# A helical minibinder against a heavy-metal-associated domain

A protein surface that mixes exposed rings, charged groups and free backbone atoms poses a double problem: a partner must cover the nonpolar parts without stranding the polar ones away from water. The site considered here, on a heavy-metal-associated domain-containing protein from Bacteroidota, presents this mixture across loops, strands and helices.

Target sequence: MVKVFKTDVAYTEKAKHIVHHLLQKYPYLCINFDLEDEDKIMRIEGTFFKAADIIHCLKEQGHCCVDLPIDLE

Starting sequence of the 94-residue minibinder: SAERRIRELAEKMAEKLGGGNVEKFLNFARRAYVLLKQKMRLLHEGLFQSEEFRRIAREMNRLMEEVAEETGLDEEHFLEIGAVLREIIEEEAQ

Structure prediction before any mutation:
């Protein structure tokens, strides 16, 4: 399962911090950012997680995060 | 040792799911440990956006899907398993 989020994470060091934080709770997920994208895309690949929980985690870190309903084939 | 703690984790999971064959859980836990260790090393090296990191994560998820179908493990189980394996790996690095 792949979930894509629009974020306000602006640069690599902050993305690394967020990845590290999320992996404390979800050590099995693949989390990556496309910071060159205007939407500062965070892509999460894995099974057994909920978008709402991810959004909550970023909110606790002071970041906006919105689930993007992308239909990928 | 890492192997002893991995066996203990597998035995715990087998107990939670009604005393099923521990070998399924042990096989999963051993493979998950190797993959997680590789992934954590790449994260520490700053390579969390690399193709190798993505490949390892996809292999981990395929493994989790297989074991979930065979055993009934769910999200809460995988969260606990990941936390234990991460702890084992971090203790080895000390």
């Amino acid at each position: 399962m792949v979930k894509v989020f629009k974020t306000d994470v602006a640069y690599t060091e902050k993305a690394k911090h967020i990845v590290h934080h999320l992996l404390q709770k979800y050590p099995y997920l693949c989390i990556n950012f496309d910071l060159e994208d205007e939407d500062k895309i965070m892509r999460i690949e894995g099974t057994f997680f909920k978008a709402a929980d991810i959004i909550h985690c970023l909110k606790e870190q002071g970041h906006c995060c919105v689930d993007l309903p992308i239909d990928l084939e | 040792s890492a192997e002893r703690r991995i066996r203990e984790l597998a035995e715990k999971m087998a107990e939670k799911l009604g005393g099923g064959n521990v070998e399924k859980f042990l096989n999963f836990a051993r493979r998950a440990y190797v993959l997680l260790k590789q992934k954590m090393r790449l994260l520490h090296e700053g390579l969390f956006q690399s193709e190798e990191f993505r490949r390892i994560a996809r292999e981990m998820n395929r493994l989790m899907e297989e074991v979930a179908e065979e055993t009934g493990l769910d999200e809460e189980h995988f969260l606990e398993i990941g936390a234990v394996l991460r702890e084992i790996i971090e203790e080895e690095a000390q």

All structures and binding outcomes described here are computed predictions, not measurements. The variants form a ranked series, each made from the running best and compared with it.

## Helix 3 and the target's loops

Met64His alters a helix 3 residue that lies against the target's Tyr28 and Phe48. Modeling suggests that the binder loses affinity. The variant cannot be placed on the target with confidence, so its contacts are unknown, but a polar imidazole is probably a poor substitute for a flexible thioether beside two aromatic rings.

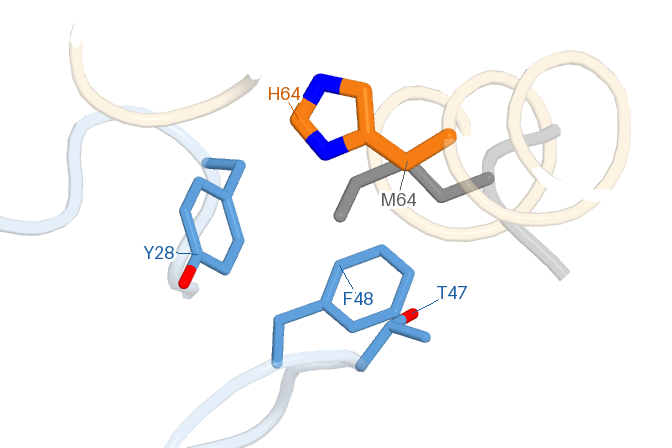
Met64His beside target Tyr28, Thr47 and Phe48, with the old side chain in gray, the new one in orange and target residues in blue. Dashes in these pictures mark polar contacts in a single prediction; the text goes by what most predictions agree on, which may be fewer bonds.

Asn61Ser shortens a side chain that rests on target Gly46 and hydrogen-bonds to the backbone of Thr47. The prediction: no real change in binding. Serine only grazes target Tyr28, Gly46 and Thr47, which suggests that the hydrogen bond brings little net benefit. The starting design remains the running best.

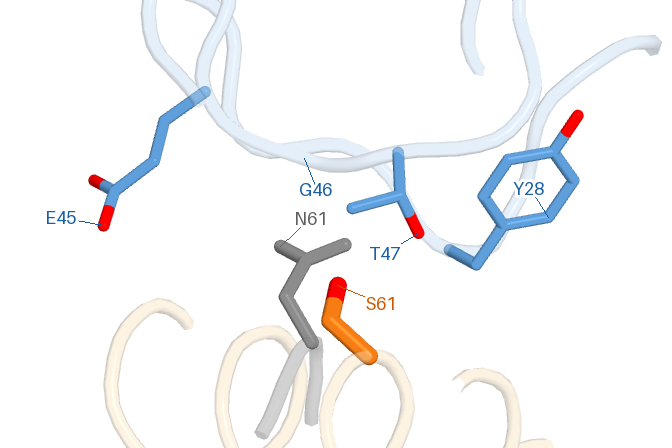
Asn61Ser with target Tyr28, Glu45, Gly46 and Thr47.

As for Glu65Ser, which removes a charged side chain lying against target Thr47, the binder is expected to bind about as well as before. Serine hardly reaches Thr47, and binder Asn61 loses its contacts with target Gly46 and Thr47. These interactions appear dispensable, and the mutation is not kept.

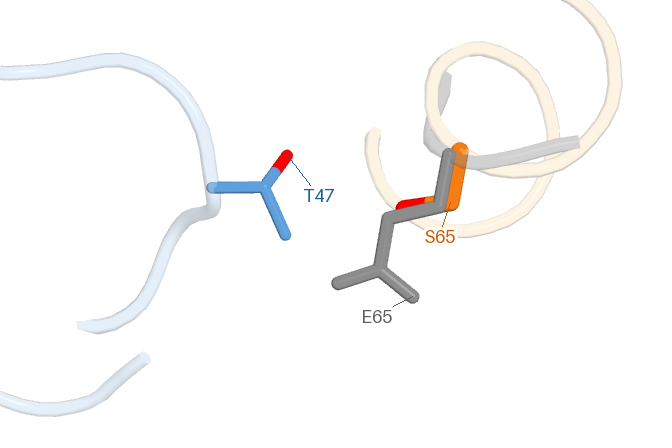
Glu65Ser next to target Thr47.

Glu65Gly takes away the same contact with target Thr47 by removing the side chain altogether. In the model, the binder retains its affinity. Glycine makes no lasting contact; elsewhere, binder Phe48 meets target Thr12, binder Asn61 bonds to the backbone of target Glu45, and binder Phe53 leaves target Cys30. Glycine usually destabilizes helices, so this position seems permissive. The running best is unchanged.

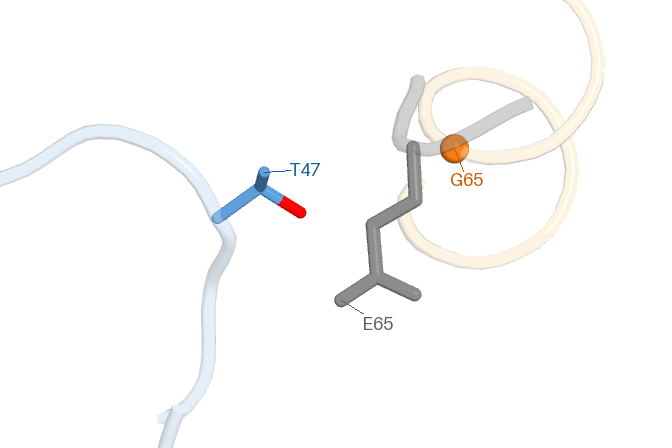
Glu65Gly next to target Thr47.

## The binder's loop and the target's helix

Phe48Thr replaces the binder's own Phe48, a loop residue that leans on target Ala15, Lys16 and Val19. The computed result: a better binder, and the new running best.

Threonine sits against target Val19 and Leu23, and its neighbor Gln49 moves its hydrogen bond from the backbone of target Phe33 to that of Ile31. Binder Lys39 trades a bond to the target's Tyr28 backbone for contact with Pro27, binder Glu65 reaches target Phe48, and binder Phe53 parts from target Cys30. The smaller, branched residue may let the loop settle more comfortably, though the benefit cannot be traced to any one contact.

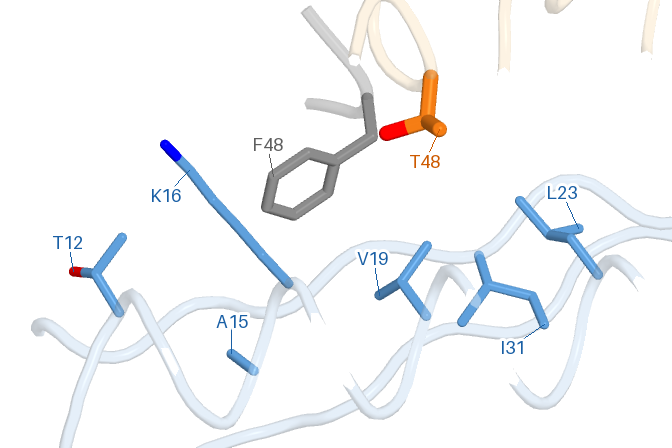
Phe48Thr with target Ala15, Lys16, Val19 and Leu23 among the surrounding residues.

## Helices 3 and 4 around target Thr47 and Phe48

In the running best, binder Asn61 touches target Gly46 and hydrogen-bonds to Thr47 and the Tyr28 backbone. With Asn61Tyr, the binder is predicted to end up binding worse. Tyrosine keeps only the Gly46 contact, while binder Thr48 loses target Leu23 and binder Phe53 regains target Cys30. Since serine was tolerated earlier without hydrogen bonds, bulk is the likelier problem. Asn61 stays.

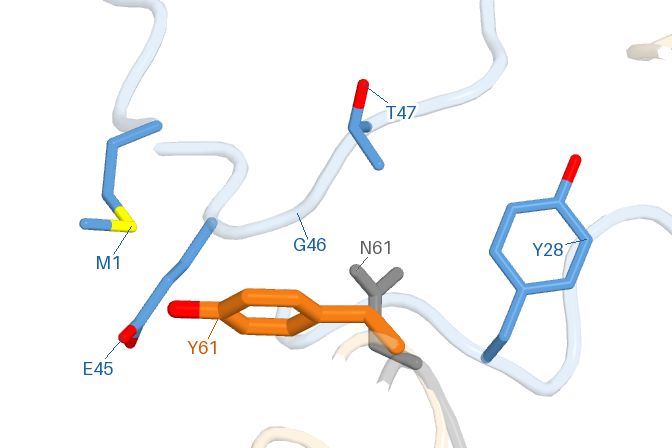
Asn61Tyr with target Tyr28, Glu45, Gly46 and Thr47.

Glu75Gln neutralizes a helix 4 residue that lies on target Phe48 and Phe49, near the like charge of Asp53. Modeling suggests that affinity is retained. Glutamine keeps both ring contacts and adds target Lys50. Repulsion from Asp53 apparently costs little, and Glu75 remains in place.

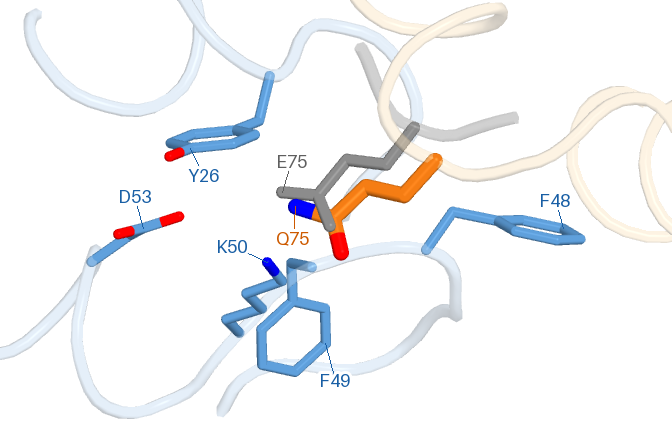
Glu75Gln with target Phe48, Phe49, Lys50 and Asp53.

Phe78Trp enlarges a helix 4 ring that meets target Phe48. The prediction: a far worse binder. No reliable arrangement of the complex emerges, but a plausible reading is that the indole is too large for the space beside the target's ring. The mutation is dropped.

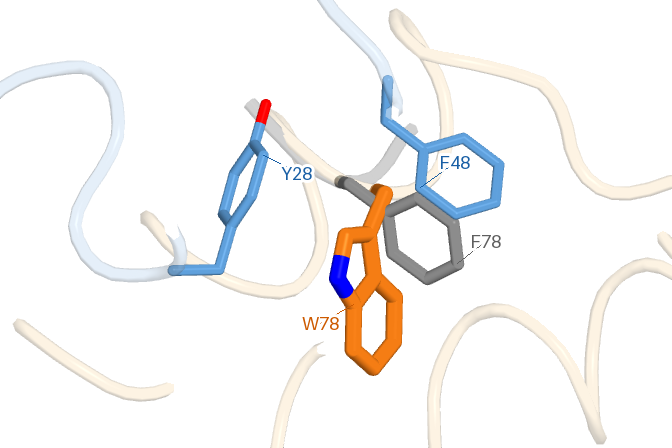
Phe78Trp beside target Tyr28 and Phe48.

Binder Glu65 now hydrogen-bonds to target Thr47 and touches target Phe48. As for Glu65Arg, a charge reversal, the modeled binder ends up binding about as well as before. Arginine keeps the ring contact and gives up the hydrogen bond. Charge seems to matter as little here as length does, and glutamate is retained.

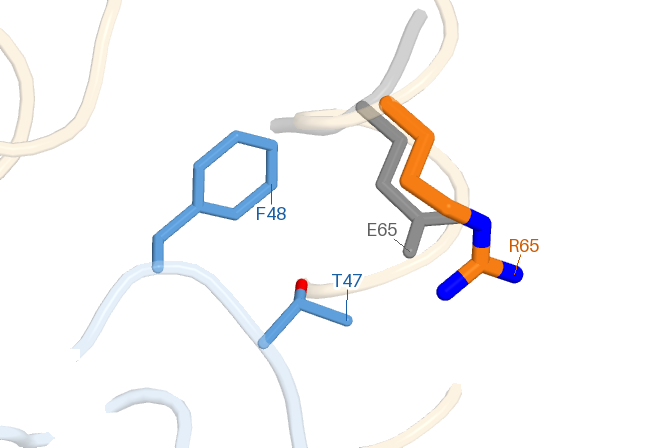
Glu65Arg beside target Thr47 and Phe48.

Phe78Tyr adds only a hydroxyl to the binder ring that rests on target Phe48. Modeling indicates a large loss of affinity, so phenylalanine stays. The variant's position on the target is too uncertain for contacts to be read. The hydroxyl may crowd its neighbors or be buried without a hydrogen-bonding partner.

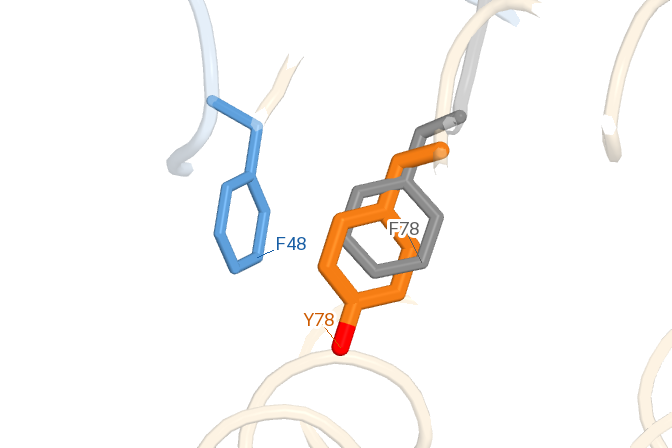
Phe78Tyr beside target Phe48.

## Around target Pro27

Leu36Arg puts a long, charged side chain in helix 2, where leucine touches target Pro27. The computed outcome: essentially no change in binding. Arginine still covers Pro27 and bonds to the backbone of target Gln24. Binder Ala57 gains contact with target Tyr28, but binder Lys39 loses its bond to the backbone of target Leu29. Gains and losses may cancel, and Leu36 is kept.

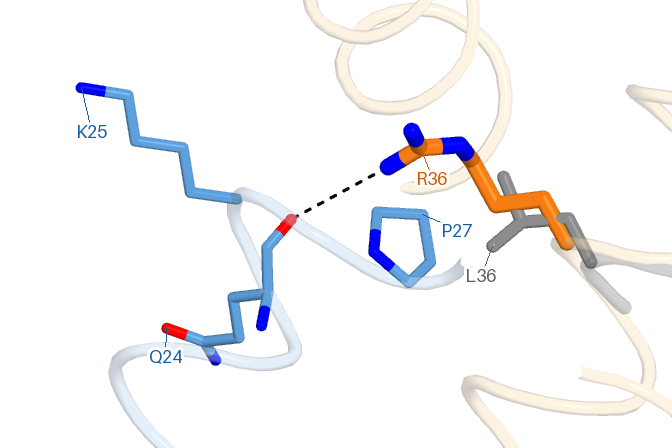
Leu36Arg with target Gln24, Lys25 and Pro27.

Gly82Phe places a ring in helix 4 where glycine has no persistent contact with the target. The binder is predicted to end up binding far better, and this variant, which also carries Thr48, becomes the running best.

The new ring lies against target Pro27 and Tyr28. Binder Glu75 gains a salt bridge to target Lys50, while binder Lys39 no longer presses against Pro27. Phenylalanine probably fills a gap and shields nonpolar surface from water, and the rings of proline and tyrosine are both good partners for an aromatic face. Replacing glycine may also steady the helix.

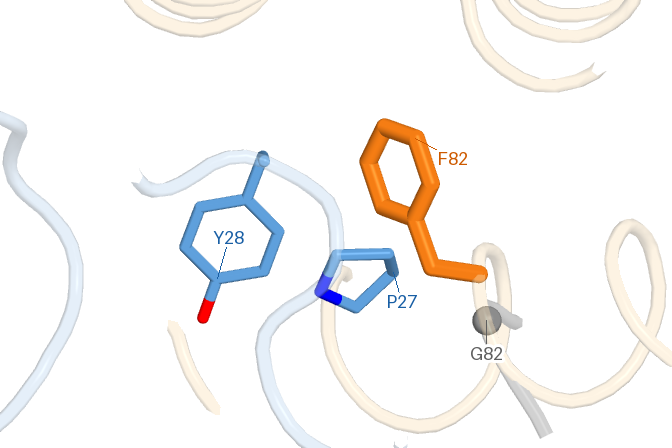
Gly82Phe beside target Pro27 and Tyr28.

## Helix 4 and the target's phenylalanine pair

Glu75Met replaces the glutamate that now pairs with target Lys50 while lying on Phe48 and Phe49, still near Asp53. Modeling suggests that the binder keeps its affinity. Methionine touches Phe48, Phe49 and Lys50 without a salt bridge, and binder Arg86 exchanges its packing against target Gln24 for a bond to that residue's backbone. Contact along the side chain seems to count for more than charge. Glu75 is carried forward.

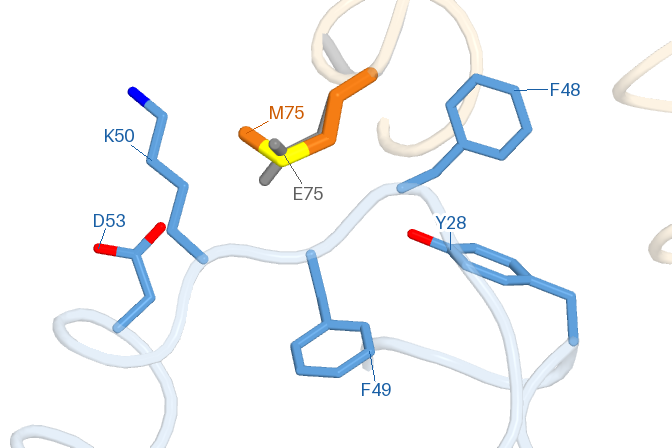
Glu75Met with target Phe48, Phe49, Lys50 and Asp53.

Phe78Ile swaps the binder ring facing target Phe48 for a branched aliphatic group. The prediction: a much worse binder, which is set aside. Isoleucine still reaches Phe48, binder Lys39 regains its packing on target Pro27, and binder Arg86 again switches to the backbone of target Gln24. These contacts do not explain the loss. Taken with tryptophan and tyrosine, the result suggests a need for the particular size and flat, nonpolar shape of a phenyl ring.

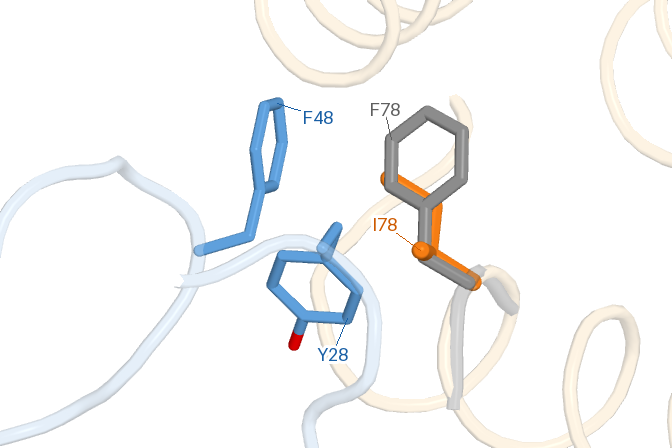
Phe78Ile beside target Tyr28 and Phe48.

## The target's strand and neighboring helix

Binder Gln49, in the loop, hydrogen-bonds to the backbone of target Ile31 and lies against Asn32. As for Gln49Leu, the binder is expected to bind about as well as before. Leucine merely brushes Asn32; binder Arg86 gains a bond to the backbone of target Gln24, and binder Arg58 loses its packing against target Glu45. Water may readily replace the glutamine's hydrogen bond. The running best stands.

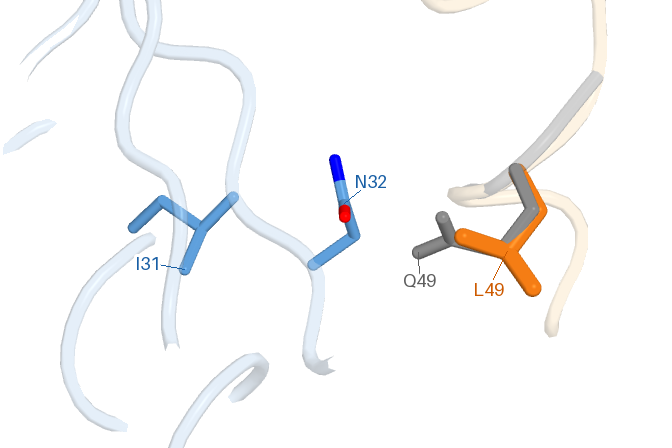
Gln49Leu beside target Ile31 and Asn32.

Leu43Glu introduces a carboxylate in helix 2, where leucine contacts target His20 and Leu23. Modeling suggests that the binder gains affinity, and the mutation is kept. Glutamate preserves both contacts and adds a hydrogen bond to His20. Its methylene groups probably do much of leucine's work, while its tip gives the imidazole a polar partner.

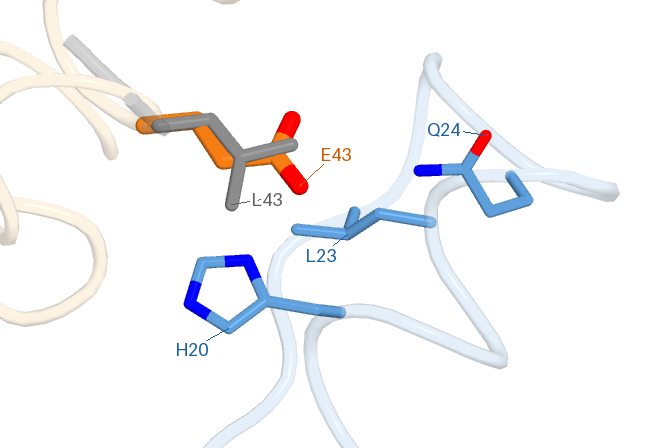
Leu43Glu with target His20, Leu23 and Gln24.

## The interface as a whole

The overall best design combines Leu43Glu, Phe48Thr and Gly82Phe. It is predicted to bind far better than the starting design, and its interface is modeled with confidence.

Final sequence: SAERRIRELAEKMAEKLGGGNVEKFLNFARRAYVLLKQKMRLEHEGLTQSEEFRRIAREMNRLMEEVAEETGLDEEHFLEIFAVLREIIEEEAQ

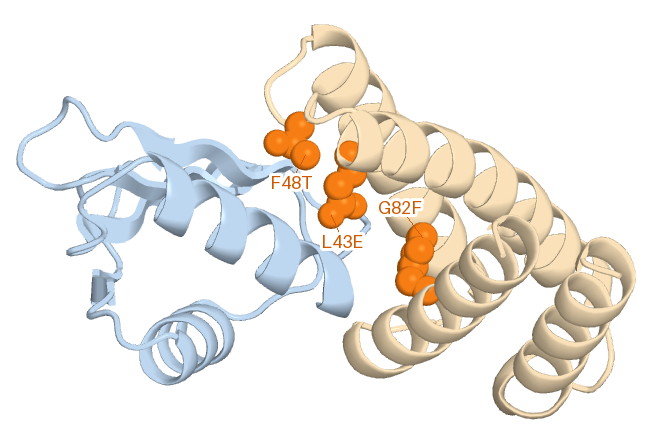
The final complex, with the target in pale blue, the binder in pale orange and the side chains that differ from the start as orange spheres.

The predictions favor a binder that covers the target's Pro27, Tyr28 and Phe48 with well-fitted nonpolar side chains: phenylalanine at binder positions 78 and 82, and methionine at 64. Toward the target's helix, they favor glutamate at 43 to pair with His20, and threonine over phenylalanine at 48, although that threonine has no steady target contact in the final complex. Binder Lys39 bonds to the target's backbone, and binder Arg54 and Arg58 pair with target Glu45, but no variant tests their importance.

Binder positions 36, 49, 65 and 75 accept the substitutions tried with little predicted effect, so a hydrogen bond or salt bridge alone is a poor guide to a residue's value. The changes that the predictions advise against are histidine at 64, a residue as bulky as tyrosine at 61 and, above all, a larger, more polar or branched replacement for the phenyl ring at 78.